# Fitting a minibinder to a bacterial sensor kinase

The surface covered by this binder was a helical patch on a bacterial heavy metal sensor histidine kinase. Leucines, isoleucines and alanines lay there among charged and polar side chains, facing the first two helices of a 65-residue minibinder.

Target sequence: MQKLTIQWQRLLNDKNQTCPRCSETGETVNTGVLKLKNALAELGIEVELIQKAIDFSVFENNPLQSNSILINGKLLEDWIGGETGKSKCCDVCGDSECRTISFGENTFESIPENLIIKAGLLAAAELIEN

Starting binder: GMSSEERKYIKEFLRLVAKVDDYDEMIEVMRLLARIMRAGGSDEERRRFMKEAIRELKRKLRRRS

This is the structural model for those sequences.
């Protein structure tokens, strides 16, 4: 069984709270991963979701670590040919800016489900040849 | 497992499906592909289905451009 590992990493405070864009991404990650699991299982590909939390000290040193998605170790942006950016964030993040993804002519503060599925399918295509 | 030729078709199929905006339709097409692969049909039948599926996806993508 070949494995497609999806890691979503986000800032969580000590009350397990995160900013709205990360909360929205958490929802689309859960639904997107479920759809990828169902679609790819028939091809012998096991999809695994790893959810990682970073605390504020880790976030402050590198804010772009929050709300990041890696698929088999490669950024979602890199799979789809998008770009990482940043924009003003919420109070949970202090004065730091938070990750955005630009793809096509759009910039996303929360990662939509269809980009997660698109990246997952592209990563699955690479697994089949290897 | 799969032959080298079958891997090429599946890889191209997945990359084309990733370009379609309506992913619900993509998932249904993938389930059909997987069932044909598991049904144990001849290599020729599976190859013919994959070629036809790829042709249809390419046509769909051209209509949207």

All structures and binding outcomes here were computed, not measured. Each trial mutated the incumbent, the best design so far, and was compared with it.

## Trial 1: K11R and L14A

By the model's reckoning, the K11R/L14A variant was a far weaker binder than the incumbent. Both mutations sat in helix 1, where K11 had only grazed the target but L14 had nestled against its L43, A124 and A125. No reliable pose emerged. Alanine probably left that greasy patch unfilled, though K11R may have contributed.

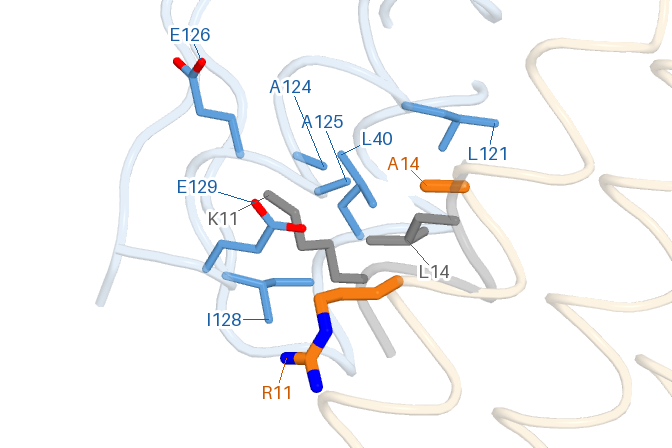
L14A and K11R near target L121, A124 and A125, with old side chains gray, new ones orange and target residues blue. Dashes in these pictures mark polar contacts in a single prediction; the discussion ignores those that don't recur across predictions.

## Trial 2: R15F and I27L

With R15F and I27L, the interface was predicted to bind worse. Phenylalanine traded R15's salt bridge to target E126 for contact with L122, while L27 in helix 2 settled against target A39 and L121. Binder D24 also came near the like-charged target E113, so poorer electrostatics may have outweighed the added packing.

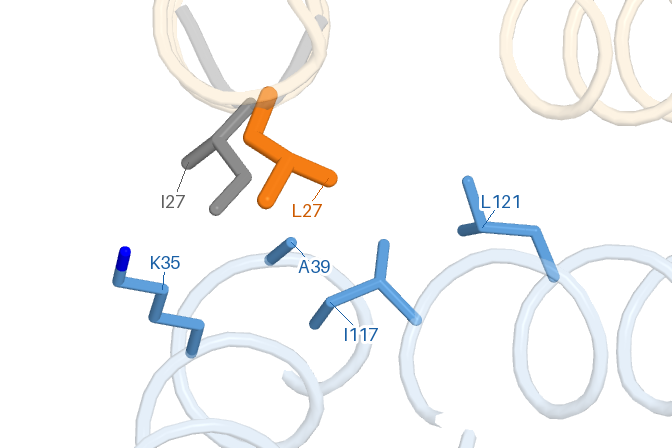
I27L beside target K35, A39, I117 and L121.

## Trial 3: A18I

A18I was expected to lower affinity sharply. Late in helix 1, the alanine had rested against target L121 and L122, with its backbone hydrogen-bonded to K118. The variant could not be placed confidently, suggesting too little room for a branched side chain.

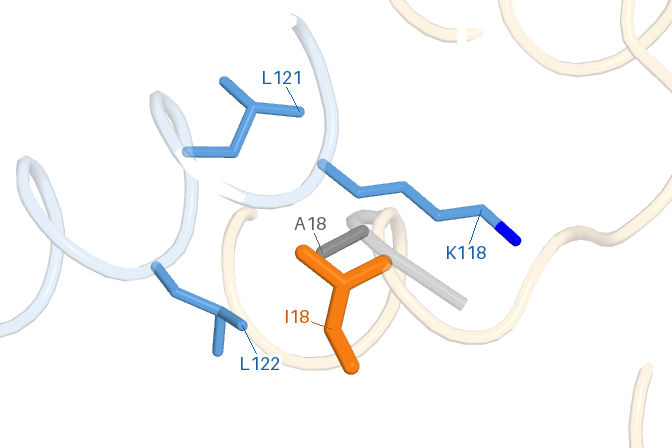
A18I beside target K118, L121 and L122.

## Trial 4: D21N and A34K

Predicted binding improved after D21N and A34K. In the loop after helix 1, D21 had made no lasting contact, whereas asparagine hydrogen-bonded to target K118. In helix 2, A34 had leaned on target E42, which lysine only brushed. Binder M26 and M30 also gained packing. The new bond may have helped, but neither mutation was tested alone. Both were carried forward.

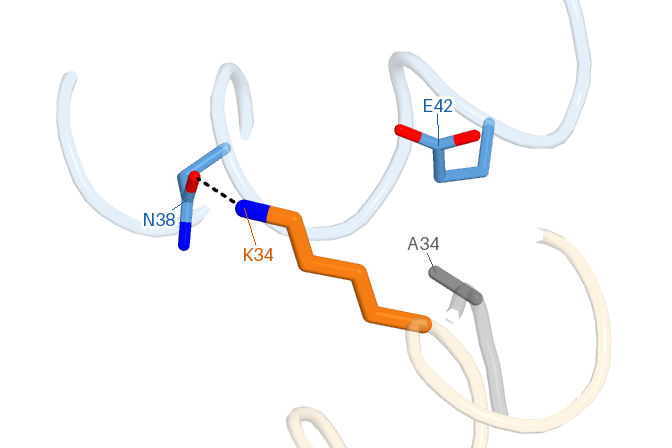
A34K near target N38 and E42, with the old binder laid onto the new pose.

## Trial 5: R7L and K19L

The R7L/K19L variant's computed affinity decreased steeply. Near opposite ends of helix 1, L7 kept arginine's contact with target I128, and L19, like lysine, hardly reached K118. These local contacts explained little, although binder M26, I27 and M30 all lost some packing.

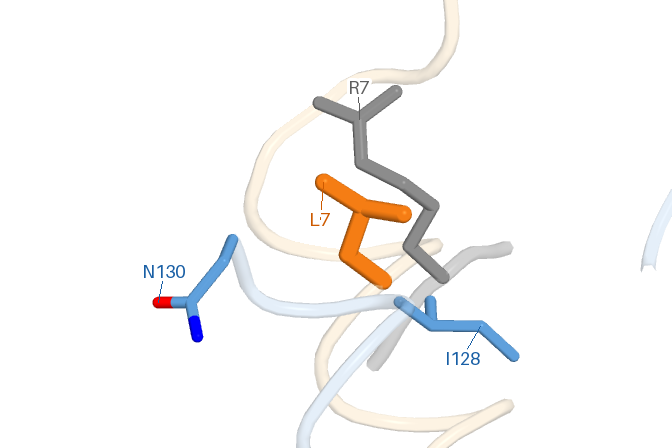
R7L beside target I128 and N130.

## Trial 6: M26Q

The model judged the M26Q variant a weaker binder than the incumbent. Methionine had lain against target N114 and I117, while glutamine merely skimmed I117 and L121. Binder V20 and Y23 lost hydrogen bonds too. A polar amide was probably a poor substitute for methionine's flexible, greasy tip.

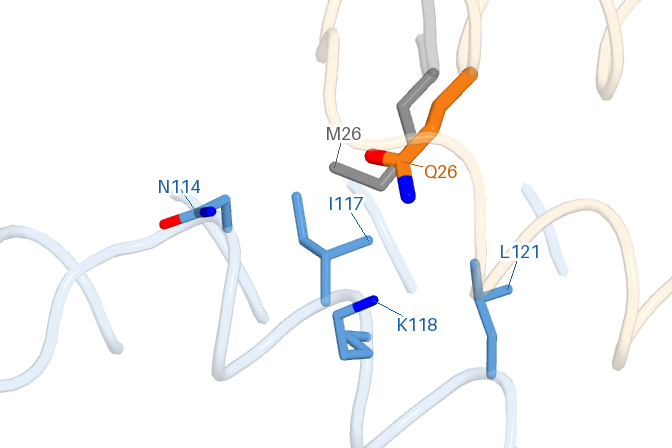
M26Q among target N114, I117, K118 and L121.

## Trial 7: K11L and N21Q

For K11L with N21Q, the modelled interface bound much worse. In the incumbent, K11 donated a hydrogen bond to the backbone of target A125. Leucine touched A125 and E129 but could not make that bond. The longer glutamine lost N21's bond to target K118, and binder R15 lost its salt bridge. Any of these losses could have mattered.

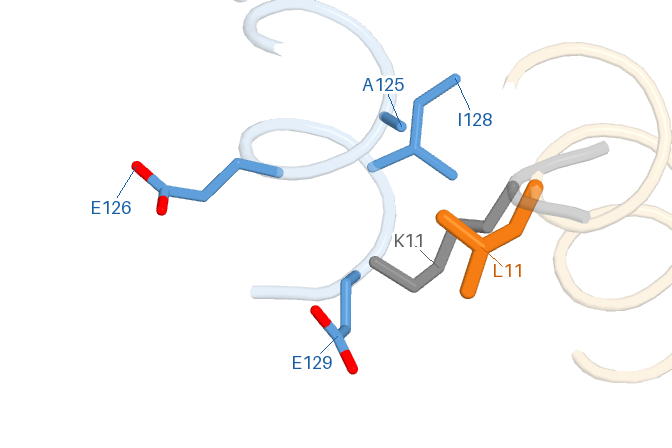
K11L beside target A125, E126, I128 and E129.

## Trial 8: L14V and M30K

Together, L14V and M30K were expected to lower affinity greatly, and they yielded no dependable pose. Valine shortened the side chain facing target L43, A124 and A125. Lysine put a charge where methionine had met target A39, I117 and L121. Either could have disrupted the hydrophobic center.

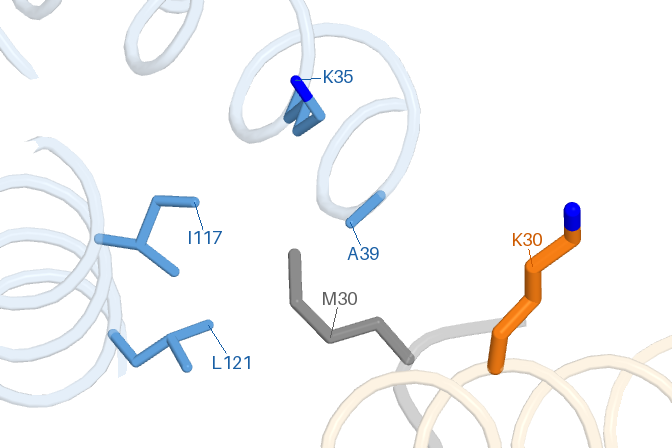
M30K near target A39, I117 and L121, with the variant laid onto the earlier design's pose.

## Trial 9: R7Q and Y23Q

After R7Q and Y23Q, predicted binding deteriorated. Q7 still touched target I128 and added E129. Early in helix 2, Q23 kept tyrosine's hydrogen bond to target E113 and reached I117, but lost the bond to K35. Binder M30 slipped off I117. The cost could not be assigned to either mutation.

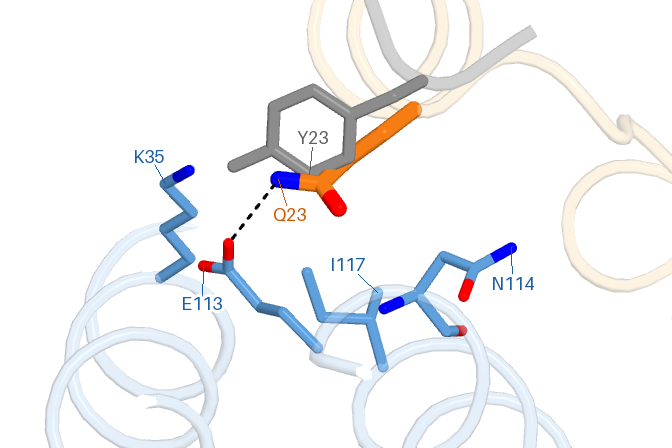
Y23Q among target K35, E113, N114 and I117.

## Trial 10: K11F

The K11F variant's predicted affinity decreased. Like leucine earlier, phenylalanine touched target A125 and E129 without bonding to the A125 backbone, and binder R15 again lost its salt bridge. This single mutation suggested that lysine's hydrogen-bonding tip was worth more than hydrophobic bulk.

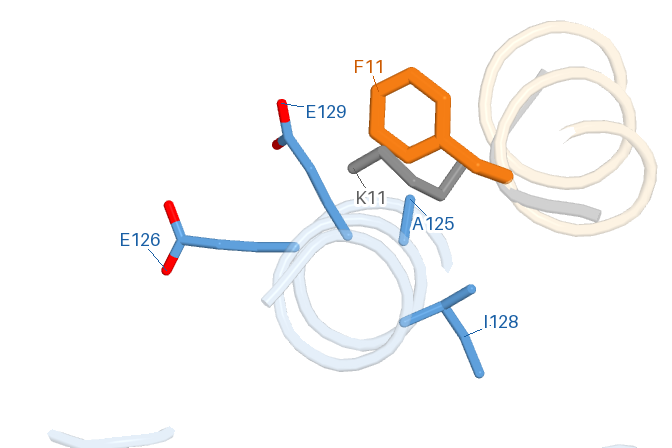
K11F beside target A125, E126, I128 and E129.

## Trial 11: K19R and M26Q

By the model's estimate, K19R with M26Q made a weaker binder than the incumbent. Arginine remained as distant a partner for target K118 as lysine had been, and Q26 again loosened the packing against N114 and I117. Nothing suggested that arginine made up for the missing methionine.

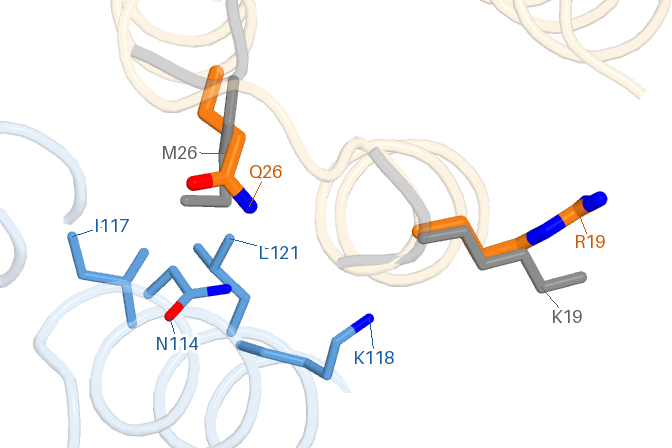
M26Q and K19R near target N114, I117, K118 and L121.

## Trial 12: K19R and K51E

The interface was predicted to bind worse with K19R and K51E. Position 19 still only grazed target K118, and position 51, in helix 3, made no sustained contact before or after. Binder V20 and Y23 lost hydrogen bonds to target K118 and E113, respectively, for reasons the mutated positions' contacts did not reveal.

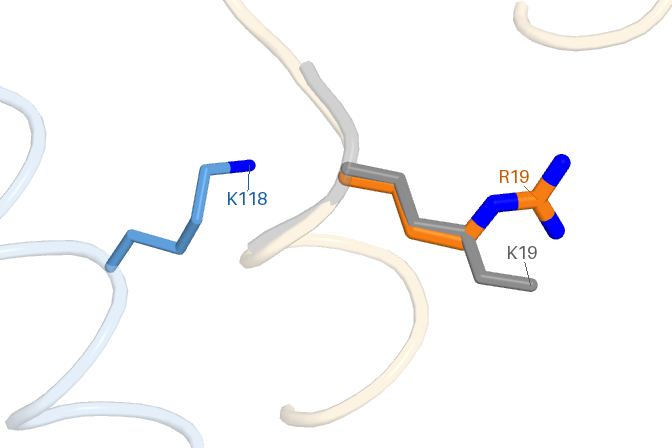
K19R beside target K118.

## Trial 13: R7W and K19D

R7W and K19D were expected to lower affinity. Aspartate formed a salt bridge with target K118, but tryptophan met E129 instead of I128 and the pose shifted. Binder I10 lost target L43, and K11 lost its bond to A125. An attractive charge pair apparently could not offset the reseating of helix 1.

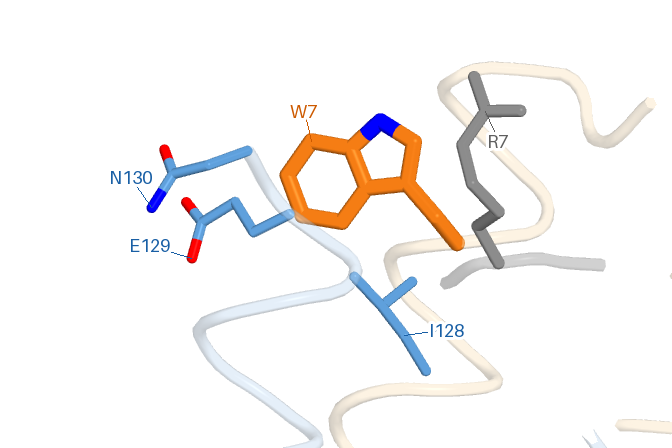
R7W beside target I128, E129 and N130.

## Trial 14: A18F

Modelled binding deteriorated severely after A18F. The ring reached target I80 and F103 while preserving contact with L122 and the backbone bond to K118, so the contacts alone did not explain the drop. Together with A18I, this suggested that the helices needed a small residue here to fit comfortably.

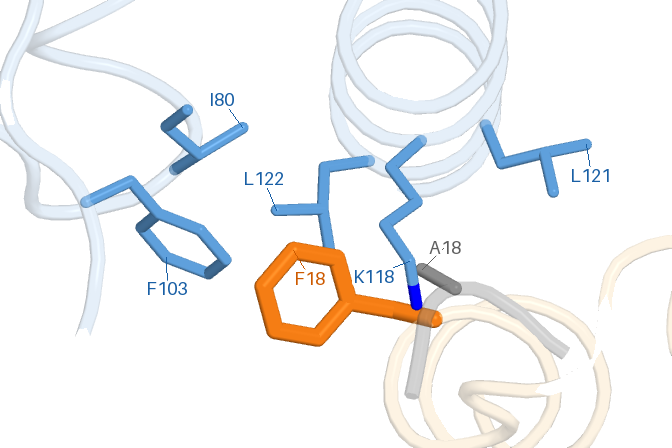
A18F among target I80, F103, K118, L121 and L122.

## Trial 15: R7Y and L33S

The R7Y/L33S variant's computed affinity fell a long way. Tyrosine maintained contact with target I128. In helix 2, L33 had lightly touched target L43, and serine only brushed A39. Binder I27 and M30 lost packing, perhaps because serine, small and polar, supported the helix poorly. Its role was not isolated.

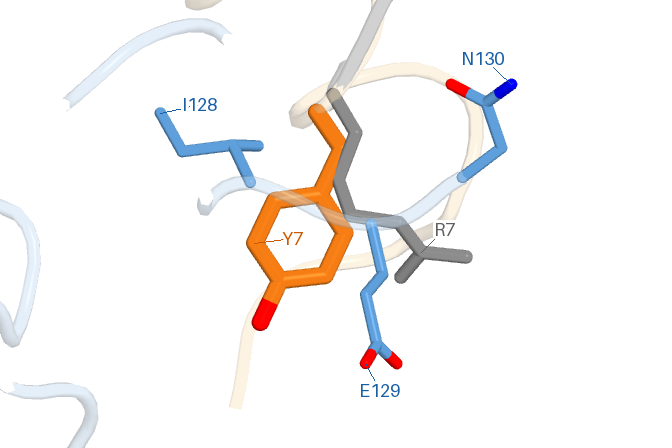
R7Y beside target I128, E129 and N130.

## Trial 16: Y23V

By the model's reckoning, the Y23V variant was a far stronger binder than the incumbent. Valine gave up tyrosine's hydrogen bonds to target K35 and E113, yet fitted against both, along with N114 and I117. Binder N21 gained a backbone hydrogen bond with target N114, and A18 and L33 gained packing, though some other contacts lapsed.

A compact, nonpolar side chain probably let this corner settle better than either the bulky tyrosine or the polar glutamine tried earlier. Y23V was carried forward.

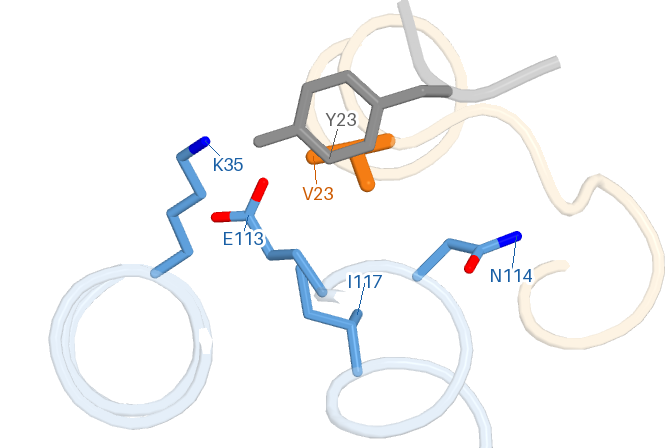
Y23V among target K35, E113, N114 and I117.

## Trial 17: M26Q

With M26Q on the new incumbent, the predicted interface bound worse. Glutamine held on to target I117 but lost N114. Methionine's advantage thus survived the change at position 23, presumably because it still filled this spot better.

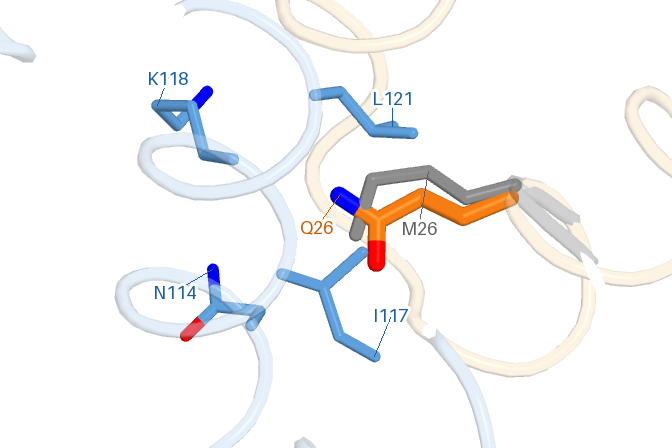
M26Q beside target N114, I117, K118 and L121.

## Trial 18: M26Q and M30L

M26Q with M30L was expected to lower affinity. Leucine preserved M30's hydrophobic contacts with target A39 and L121, while Q26 made only glancing ones. Since M26Q had been unfavorable alone, the result said little against leucine.

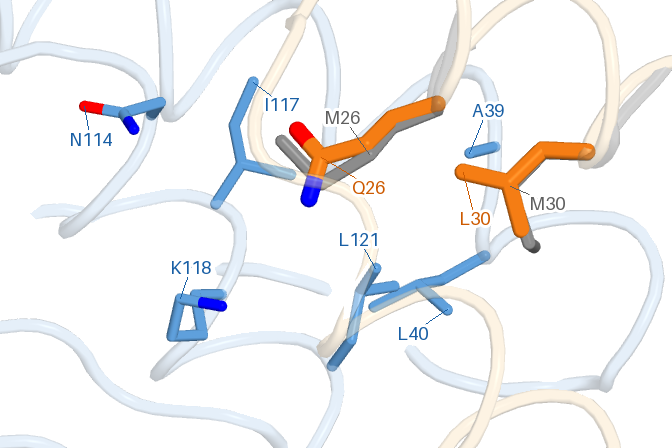
M26Q and M30L near target A39, N114, I117 and L121.

## Trial 19: S3T

Predicted binding remained comparable after S3T. Neither serine nor the similar threonine engaged the target from the binder's N-terminal loop, and the incumbent stayed.

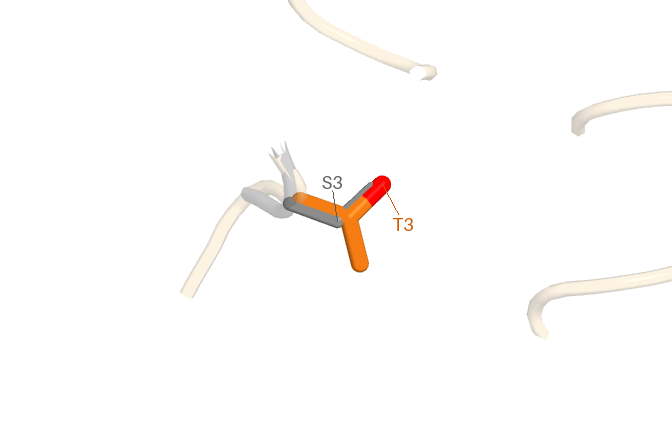
S3T, with no target residue close enough to draw.

## What this target wants

The best design carried D21N, Y23V and A34K. It had a confidently modelled interface and was predicted to bind far better than the starting binder.

Final binder: GMSSEERKYIKEFLRLVAKVNDVDEMIEVMRLLKRIMRAGGSDEERRRFMKEAIRELKRKLRRRS

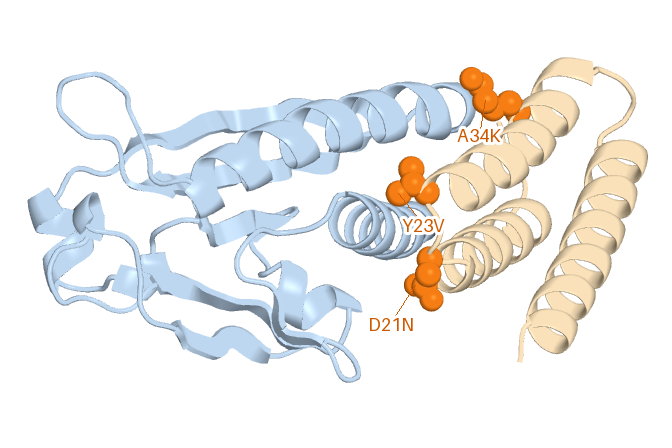
The final complex, with the target pale blue, the binder pale orange and side chains that differ from the start as orange spheres.

The predictions favored a closely fitted hydrophobic center: binder L14 against target L43, A124 and A125, M26 against N114 and I117, and M30 against A39 and L121. Single mutations argued for methionine over glutamine at 26, a small alanine at 18 and a compact valine at 23. The evidence for L14 and M30 came from paired changes.

Around that center, the favored design used long or polar side chains. Binder K11 bonded to the backbone of target A125, N21 to N114 and K118, and R38 paired with E42, which K34 also touched. R7 lay against target I128, and every variant replacing it fared worse, though always with a second mutation.

The predictions discouraged bulk at 18, hydrophobic replacements at 11 and, less certainly, shrinking 14 or charging 30. On this surface, an extra salt bridge or a larger ring did not guarantee better predicted binding, and the large gain came from a smaller side chain that appeared to fit more snugly.